The target is an Lsm14-like N-terminal domain-containing protein from Rotaria, and the sequence used here may cover only one domain of it. The site combines a short helix near the N-terminus with neighbouring strands and loops, and the binder is a nanobody (VHH).

Target sequence: MSFENFVNWTVSIDCGSTIGNYQGQIKSVDGINQRLTLKNAFHNGILIDQDGSNNVTIKAKDIIDLNLLSQPGSLFQLPKTIHKKIIS

Starting nanobody: QVQLQESGGGLVQAGGSLRLSCAASGTDFSFLAMGWYRQAPGKEREFVAAINFRGRTLYADSVKGRFTISRDNAKNTVYLQMNSLKPEDTAVYYCAVGLSLTRNSGAYGYWGQGTQVTVSS

Predicted structure:
């Protein structure tokens, strides 16, 4: 059974220092298999490209923190492209 | 479908305690955030407390030190321990599930039907 109400919500997911951060839109939330799939996803600020797919599936056990950035139809929208952060 | 079932509401005298429970069915939500809201007659729904899957918490100022939110992921359940209850705590209490720890009610995608808490003087 999935959490369909969260589909298309934009999130930032912290998975710790080794795995890093994901950002994207919820494609599915699978409570039974404890997995979350993002579409239009970025890993550490870089668009994921797996054979033309921008999707990633994240195991719940790897998630340290999850933050909502925007909802569908919200006044707050994320840029469609996230550039690599430049730290001086 | 995900369903949320509150229980533990009732009538209690001021200074008393109640423990609310919210059980989710239909799936496991152990990696999601859960919150409690309340609504008194003629008032807007207000935030009470929230907890994320790592155990971090937020509380409304009006309940800090009196209420404690906790969760038991093995039972897919969140609790609200309410101590030192006041007549102002009288309301219908709603459980909610969201993606992140927040006071923003719009960030919760699933809501329970509510349980009545009545605190008499």

Nothing here is measured: the structures are predicted, and each outcome comes from comparing computed interfaces. Residues are numbered sequentially along each chain, not by an antibody scheme. Each variant is made from and compared with the best design so far, called the parent.

In the starting complex, the binder's V2, T27, F29 and L32 gather around target F3, while binder F31 lies against target V29, G31, Q34 and A60. CDR2 meets the target from I63 to D65. In CDR3, L99 rests on target F6, W9 and L66, and Y110 lies along target residues F3 to F6.

The variant D28N+L58M+A107E scores above the starting design and becomes the parent. In CDR1, D28 hydrogen-bonds to target Q34, whereas the neutral N28 only grazes target F3, G31 and Q34. Position 58 in CDR2 makes no consistent contact with either side chain. In CDR3, the small A107 skims target W9, L68 and Q71, and the longer E107 settles against L68. That packing may help, but the gain cannot be assigned to any one edit.

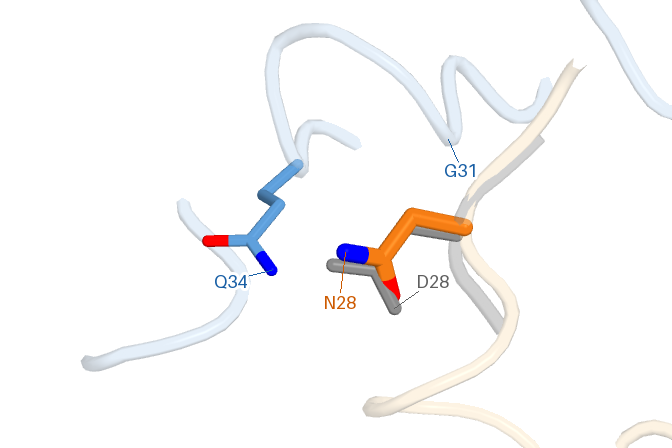
D28N beside target G31 and Q34, with the old side chain in gray, the new one in orange and target residues in blue. These views use one predicted model apiece and draw its polar contacts as dashes; some don't hold up in repeat predictions, and the text doesn't count them.

R56I scores about level with the parent and is not kept. This CDR2 arginine forms a salt bridge with target D65 in the starting design, but in the parent it hardly reaches that residue. I56 has no stable contact, and binder R54 loses its hydrogen bond to the backbone of target I63. The charge at position 56 appears to contribute little.

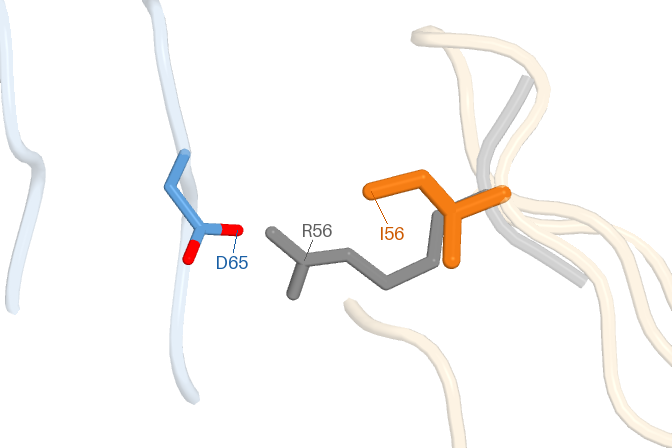
R56I shown with target D65.

With G98V, the design scores far below the parent. G98 in CDR3 makes only glancing contact with target F6, and the variant cannot be placed reliably on the target, so its contacts are unknown. Valine may crowd the loop or disfavor a backbone shape that glycine allows.

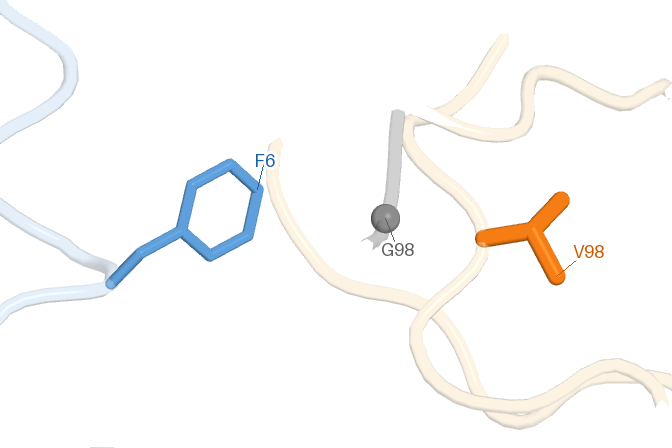
G98V near target F6, with the variant laid onto the parent's pose.

Y110F scores far below the parent. The tyrosine packs against target F3, N5 and F6 and hydrogen-bonds to the backbone of target E4 and N5. Phenylalanine keeps the ring and lacks only the hydroxyl, yet no dependable binding mode emerges. This suggests that the hydroxyl anchors CDR3 at the start of the target helix in a way that ring packing alone cannot.

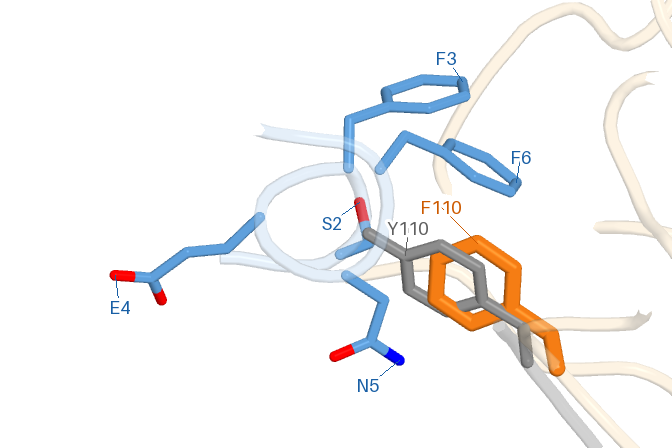
Y110F alongside target S2, F3, E4, N5 and F6.

The L99W variant scores far below the parent. L99 sits in a hydrophobic patch formed by target F6, W9, I26 and L66, and with tryptophan there the binder's placement becomes uncertain. Tryptophan is also hydrophobic, so the likely problem is fit: its large, rigid rings may not enter a space that suits leucine.

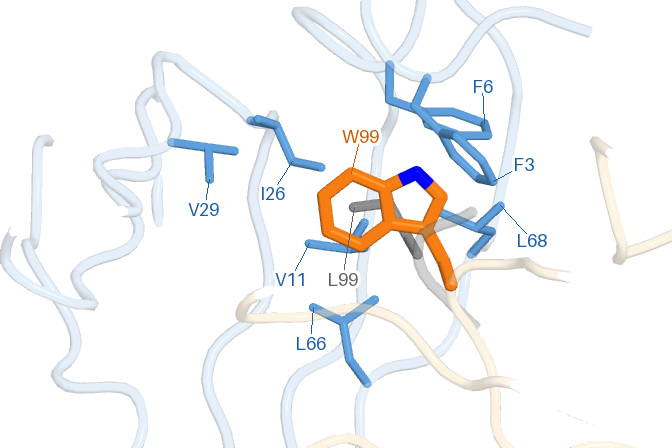
L99W among target F3, F6, V11, I26, V29, L66 and L68.

N28I+S100Y+E107N scores below the parent. I28 packs against target F3 and makes a backbone hydrogen bond to target Q34, where N28 has only faint contacts. Y100 spreads over target L66, N67 and L68, compared with N67 alone for serine, and N107 keeps the contact with target L68. CDR1 also rearranges: binder F29 gains target V29, Q34 and R35, binder F31 loses target V29 and Q34, and binder T27 leaves target F3. These losses may outweigh the new packing, although the effects of the edits cannot be separated.

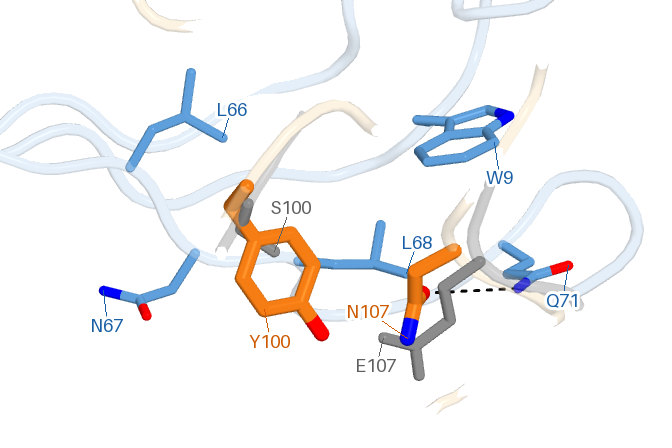
S100Y and E107N with target W9, L66, N67, L68 and Q71.

Combining E107Q+G109L+Y110M gives a variant that scores far below the parent. Before the edits, E107 touches target L68, G109 makes a backbone hydrogen bond to target N5, and Y110 holds the start of the target helix. Afterwards the complex has no well-defined arrangement. Given the Y110F result, losing the tyrosine could be enough, but the other edits may contribute.

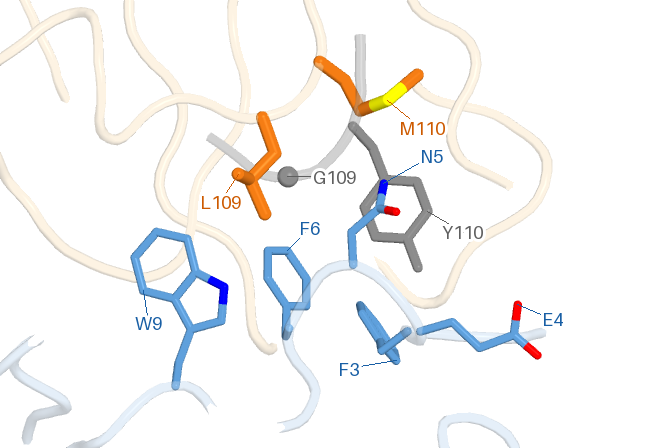
Y110M and G109L next to target F3, E4, N5, F6 and W9.

On its own, G109Q scores below the parent. The glycine's backbone hydrogen bond to target N5 gives way to glutamine packing on target F6 and W9, and the binder shifts. Its F31 picks up target R35, L36 and I63, but its V2 and T27 come away from target F3, and its R54 from target I64. A side chain of this size seems to push the nanobody into a less favorable position.

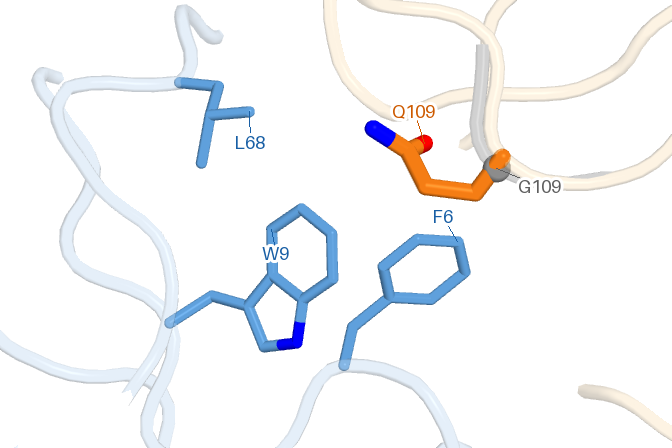
G109Q with target F6, W9 and L68, the parent laid onto the variant's pose.

T27Y+G98I+Y110S scores far below the parent. In the parent, T27 rests on target F3, G98 brushes target F6, and Y110 supplies both packing and hydrogen bonds. The variant finds no reliable position on the target. Positions 98 and 110 have each proved sensitive to a single edit, so the result says little about T27Y.

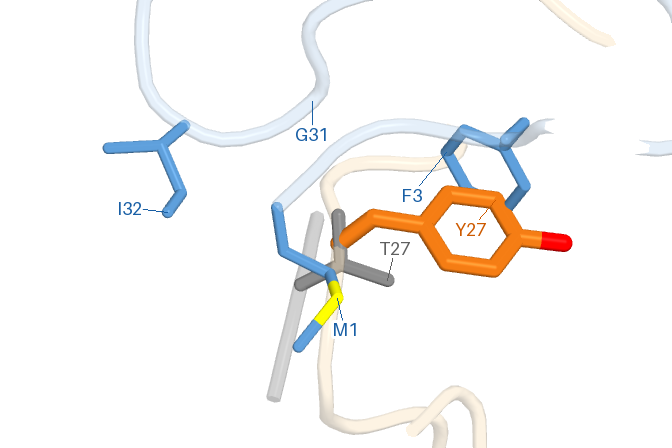
T27Y near target M1, F3, G31 and I32, with the variant laid onto the parent's pose.

The variant carrying T27F+L99G+Y108R scores far below the parent. The edits replace the threonine on target F3, the leucine in the hydrophobic patch and a CDR3 tyrosine that lightly touches target W9, and the resulting complex is too uncertain to interpret. Glycine would leave the patch uncovered and loosen the loop, a plausible cause that this combination does not isolate.

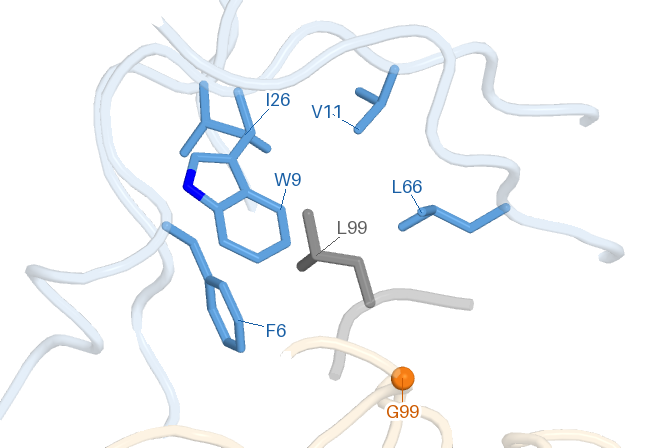
L99G with target F6, W9, V11, I26 and L66, the variant overlaid on the parent's pose.

F31D scores far below the parent. The binder's phenylalanine covers target V29, G31, Q34 and A60, whereas the aspartate variant has no settled binding mode. A short, charged side chain probably both forfeits the packing and is costly to bury against this largely nonpolar surface.

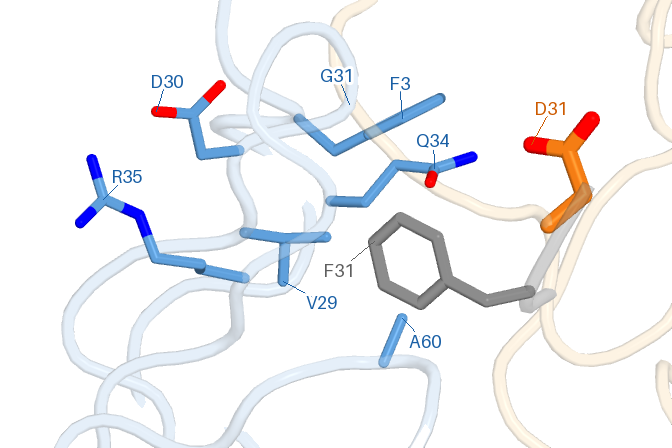
F31D on the parent's pose, with nearby target residues including V29, D30, G31, Q34 and A60.

At the same position, F31L scores below the parent. Leucine still reaches target Q34 and A60 but no longer packs on target V29 and G31. The drop is smaller than with aspartate, which suggests that hydrophobic character preserves part of the interaction and that the broad aromatic ring covers the surface more fully.

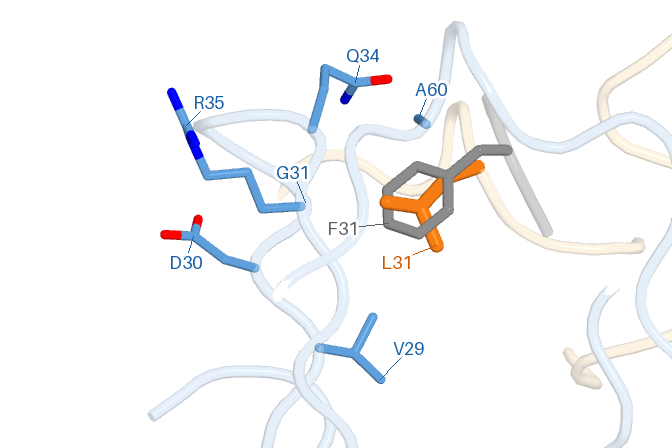
F31L against target V29, D30, G31, Q34, R35 and A60.

With G26Y+F53Q+Y110D, the design scores far below the parent. G26 in CDR1 lies at the fringe of target M1 and I32, F53 in CDR2 packs on target I63, and Y110 sits on the target helix. No trustworthy placement is found once they are replaced. The result matches the other variants lacking Y110 and gives no separate verdict on position 26 or 53.

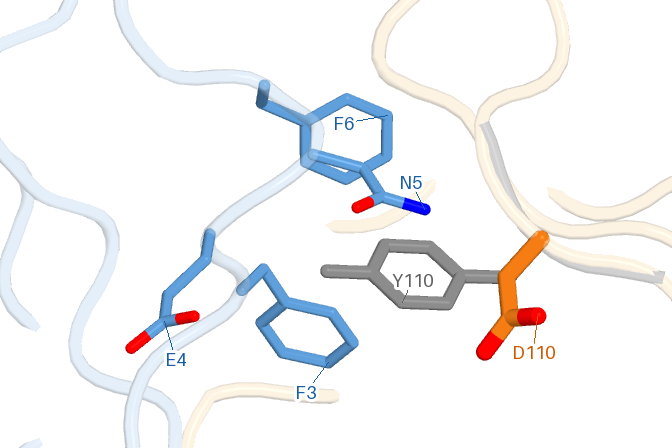
Y110D beside target F3, E4, N5 and F6, with the variant laid onto the parent's pose.

F53L scores far above the parent and is carried forward. Where phenylalanine contacts target I63, leucine contacts both I63 and D65. Binder N28 also gains a backbone-to-backbone hydrogen bond with target G31, while hydrogen bonds from binder S30 to target Q34 and from binder R54 to the backbone of target I63 disappear. The smaller hydrophobic side chain may let the loops seat better, but this mixed exchange of contacts does not fully explain so large a gain.

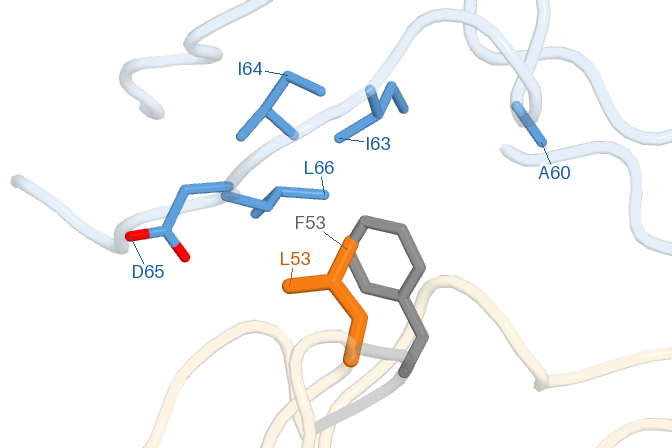
F53L with target A60, I63, I64, D65 and L66.

M34V scores above this new parent and replaces it. Neither methionine nor valine at this CDR1 position makes lasting contact with the target. Elsewhere, binder T27 gains a hydrogen bond to the backbone of target M1, binder R54 recovers its bond to target I63, and binder S100 loses one to the backbone of target L68. This position usually points into a nanobody's core, so the effect is probably indirect, through the way the loops are supported.

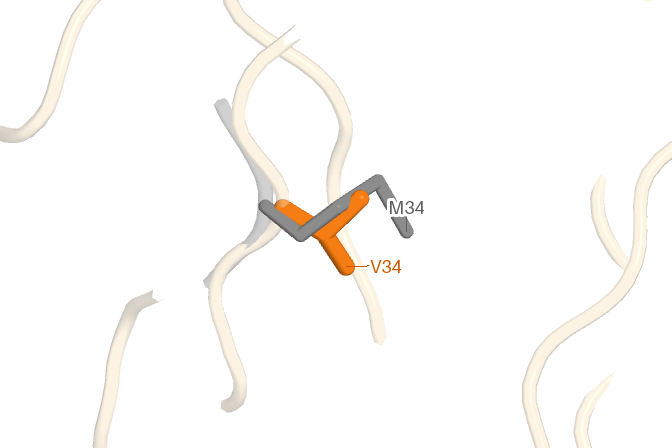
M34V in the binder, with no target residue close enough to be drawn.

G26P scores about the same as the parent, which stays unchanged. Glycine grazes target M1 and I32, and proline grazes only I32. Binder T27 moves its hydrogen bond from the backbone of target M1 to that of target I32, and binder N28 gains one to target Q34. This edge of CDR1 seems to tolerate a rigid residue without benefiting from it.

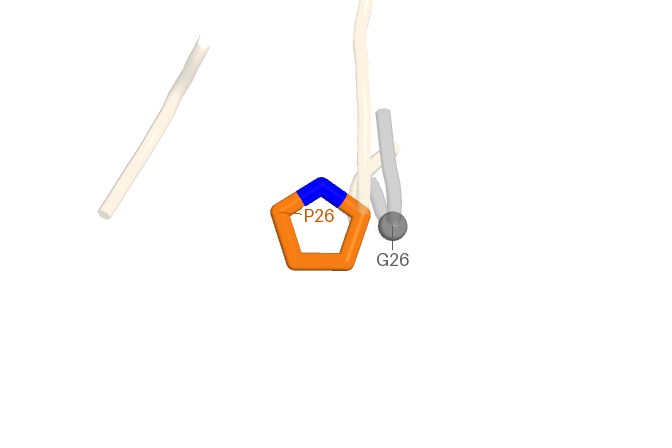
G26P in the binder, with no target residue near enough to appear.

As a single edit, Y108R scores far below the parent. Y108 has only marginal contact with target W9, yet the arginine variant cannot be positioned with confidence. The direct contacts do not account for the loss. The tyrosine may instead help hold CDR3 in shape.

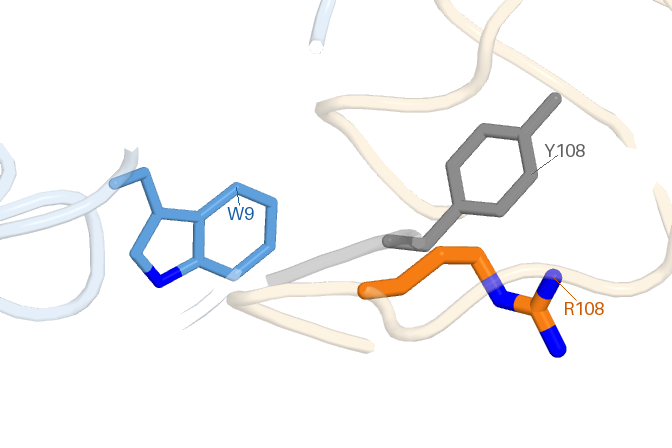
Y108R near target W9, with the variant laid onto the parent's pose.

The Y108N variant scores far below the parent. It removes the same light contact with target W9 and again leaves the binding mode unresolved. Since a long, charged side chain and a short, neutral one fare alike, loss of the tyrosine is a likelier cause than added charge.

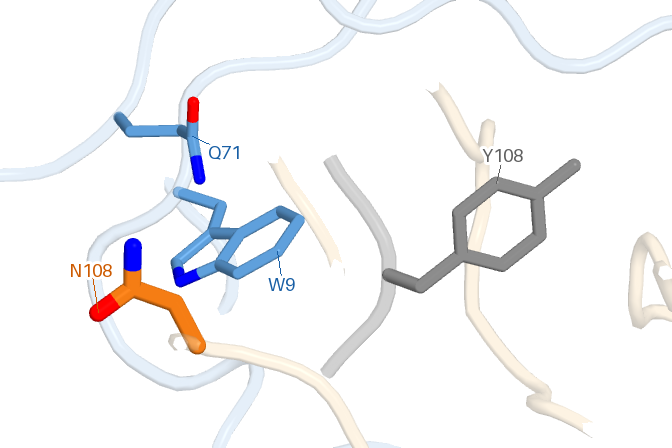
Y108N with target W9 and Q71, the variant overlaid on the parent's pose.

The best design overall carries D28N+M34V+F53L+L58M+A107E. It scores far above the starting nanobody, and its interface is predicted with confidence.

Final sequence: QVQLQESGGGLVQAGGSLRLSCAASGTNFSFLAVGWYRQAPGKEREFVAAINLRGRTMYADSVKGRFTISRDNAKNTVYLQMNSLKPEDTAVYYCAVGLSLTRNSGEYGYWGQGTQVTVSS

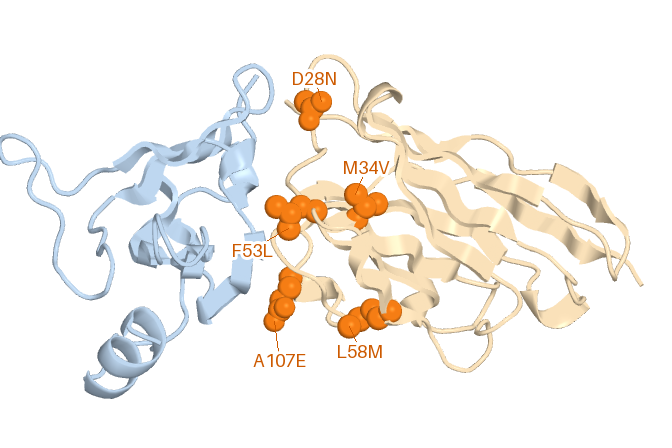
The whole final complex, with the target in pale blue, the binder in pale orange and the side chains that differ from the start as orange spheres.

Against this target, the predictions favor a binder that covers the hydrophobic surface around the N-terminal helix and hydrogen-bonds to exposed backbone. Three binder side chains appear central: tyrosine at 110, with its hydroxyl, along target F3 to F6; leucine at 99 in the patch of target F6, W9, I26 and L66; and phenylalanine at 31 across target V29, G31, Q34, L36 and A60. The binder's V2, T27 and L32 complete the packing around target F3. At binder position 53, facing target I63, leucine is strongly preferred to phenylalanine.

In supporting roles, the predictions favor glycine at binder positions 98 and 109, tyrosine at 108 and valine at 34, while N28, M58 and E107 are supported only as a group. Binder positions 26 and 56 accept proline and isoleucine, respectively, with little effect. For predicted binding, the edits to avoid are added bulk at 98, 99 or 109, a smaller or charged residue at 31, and replacement of either Y108 or Y110.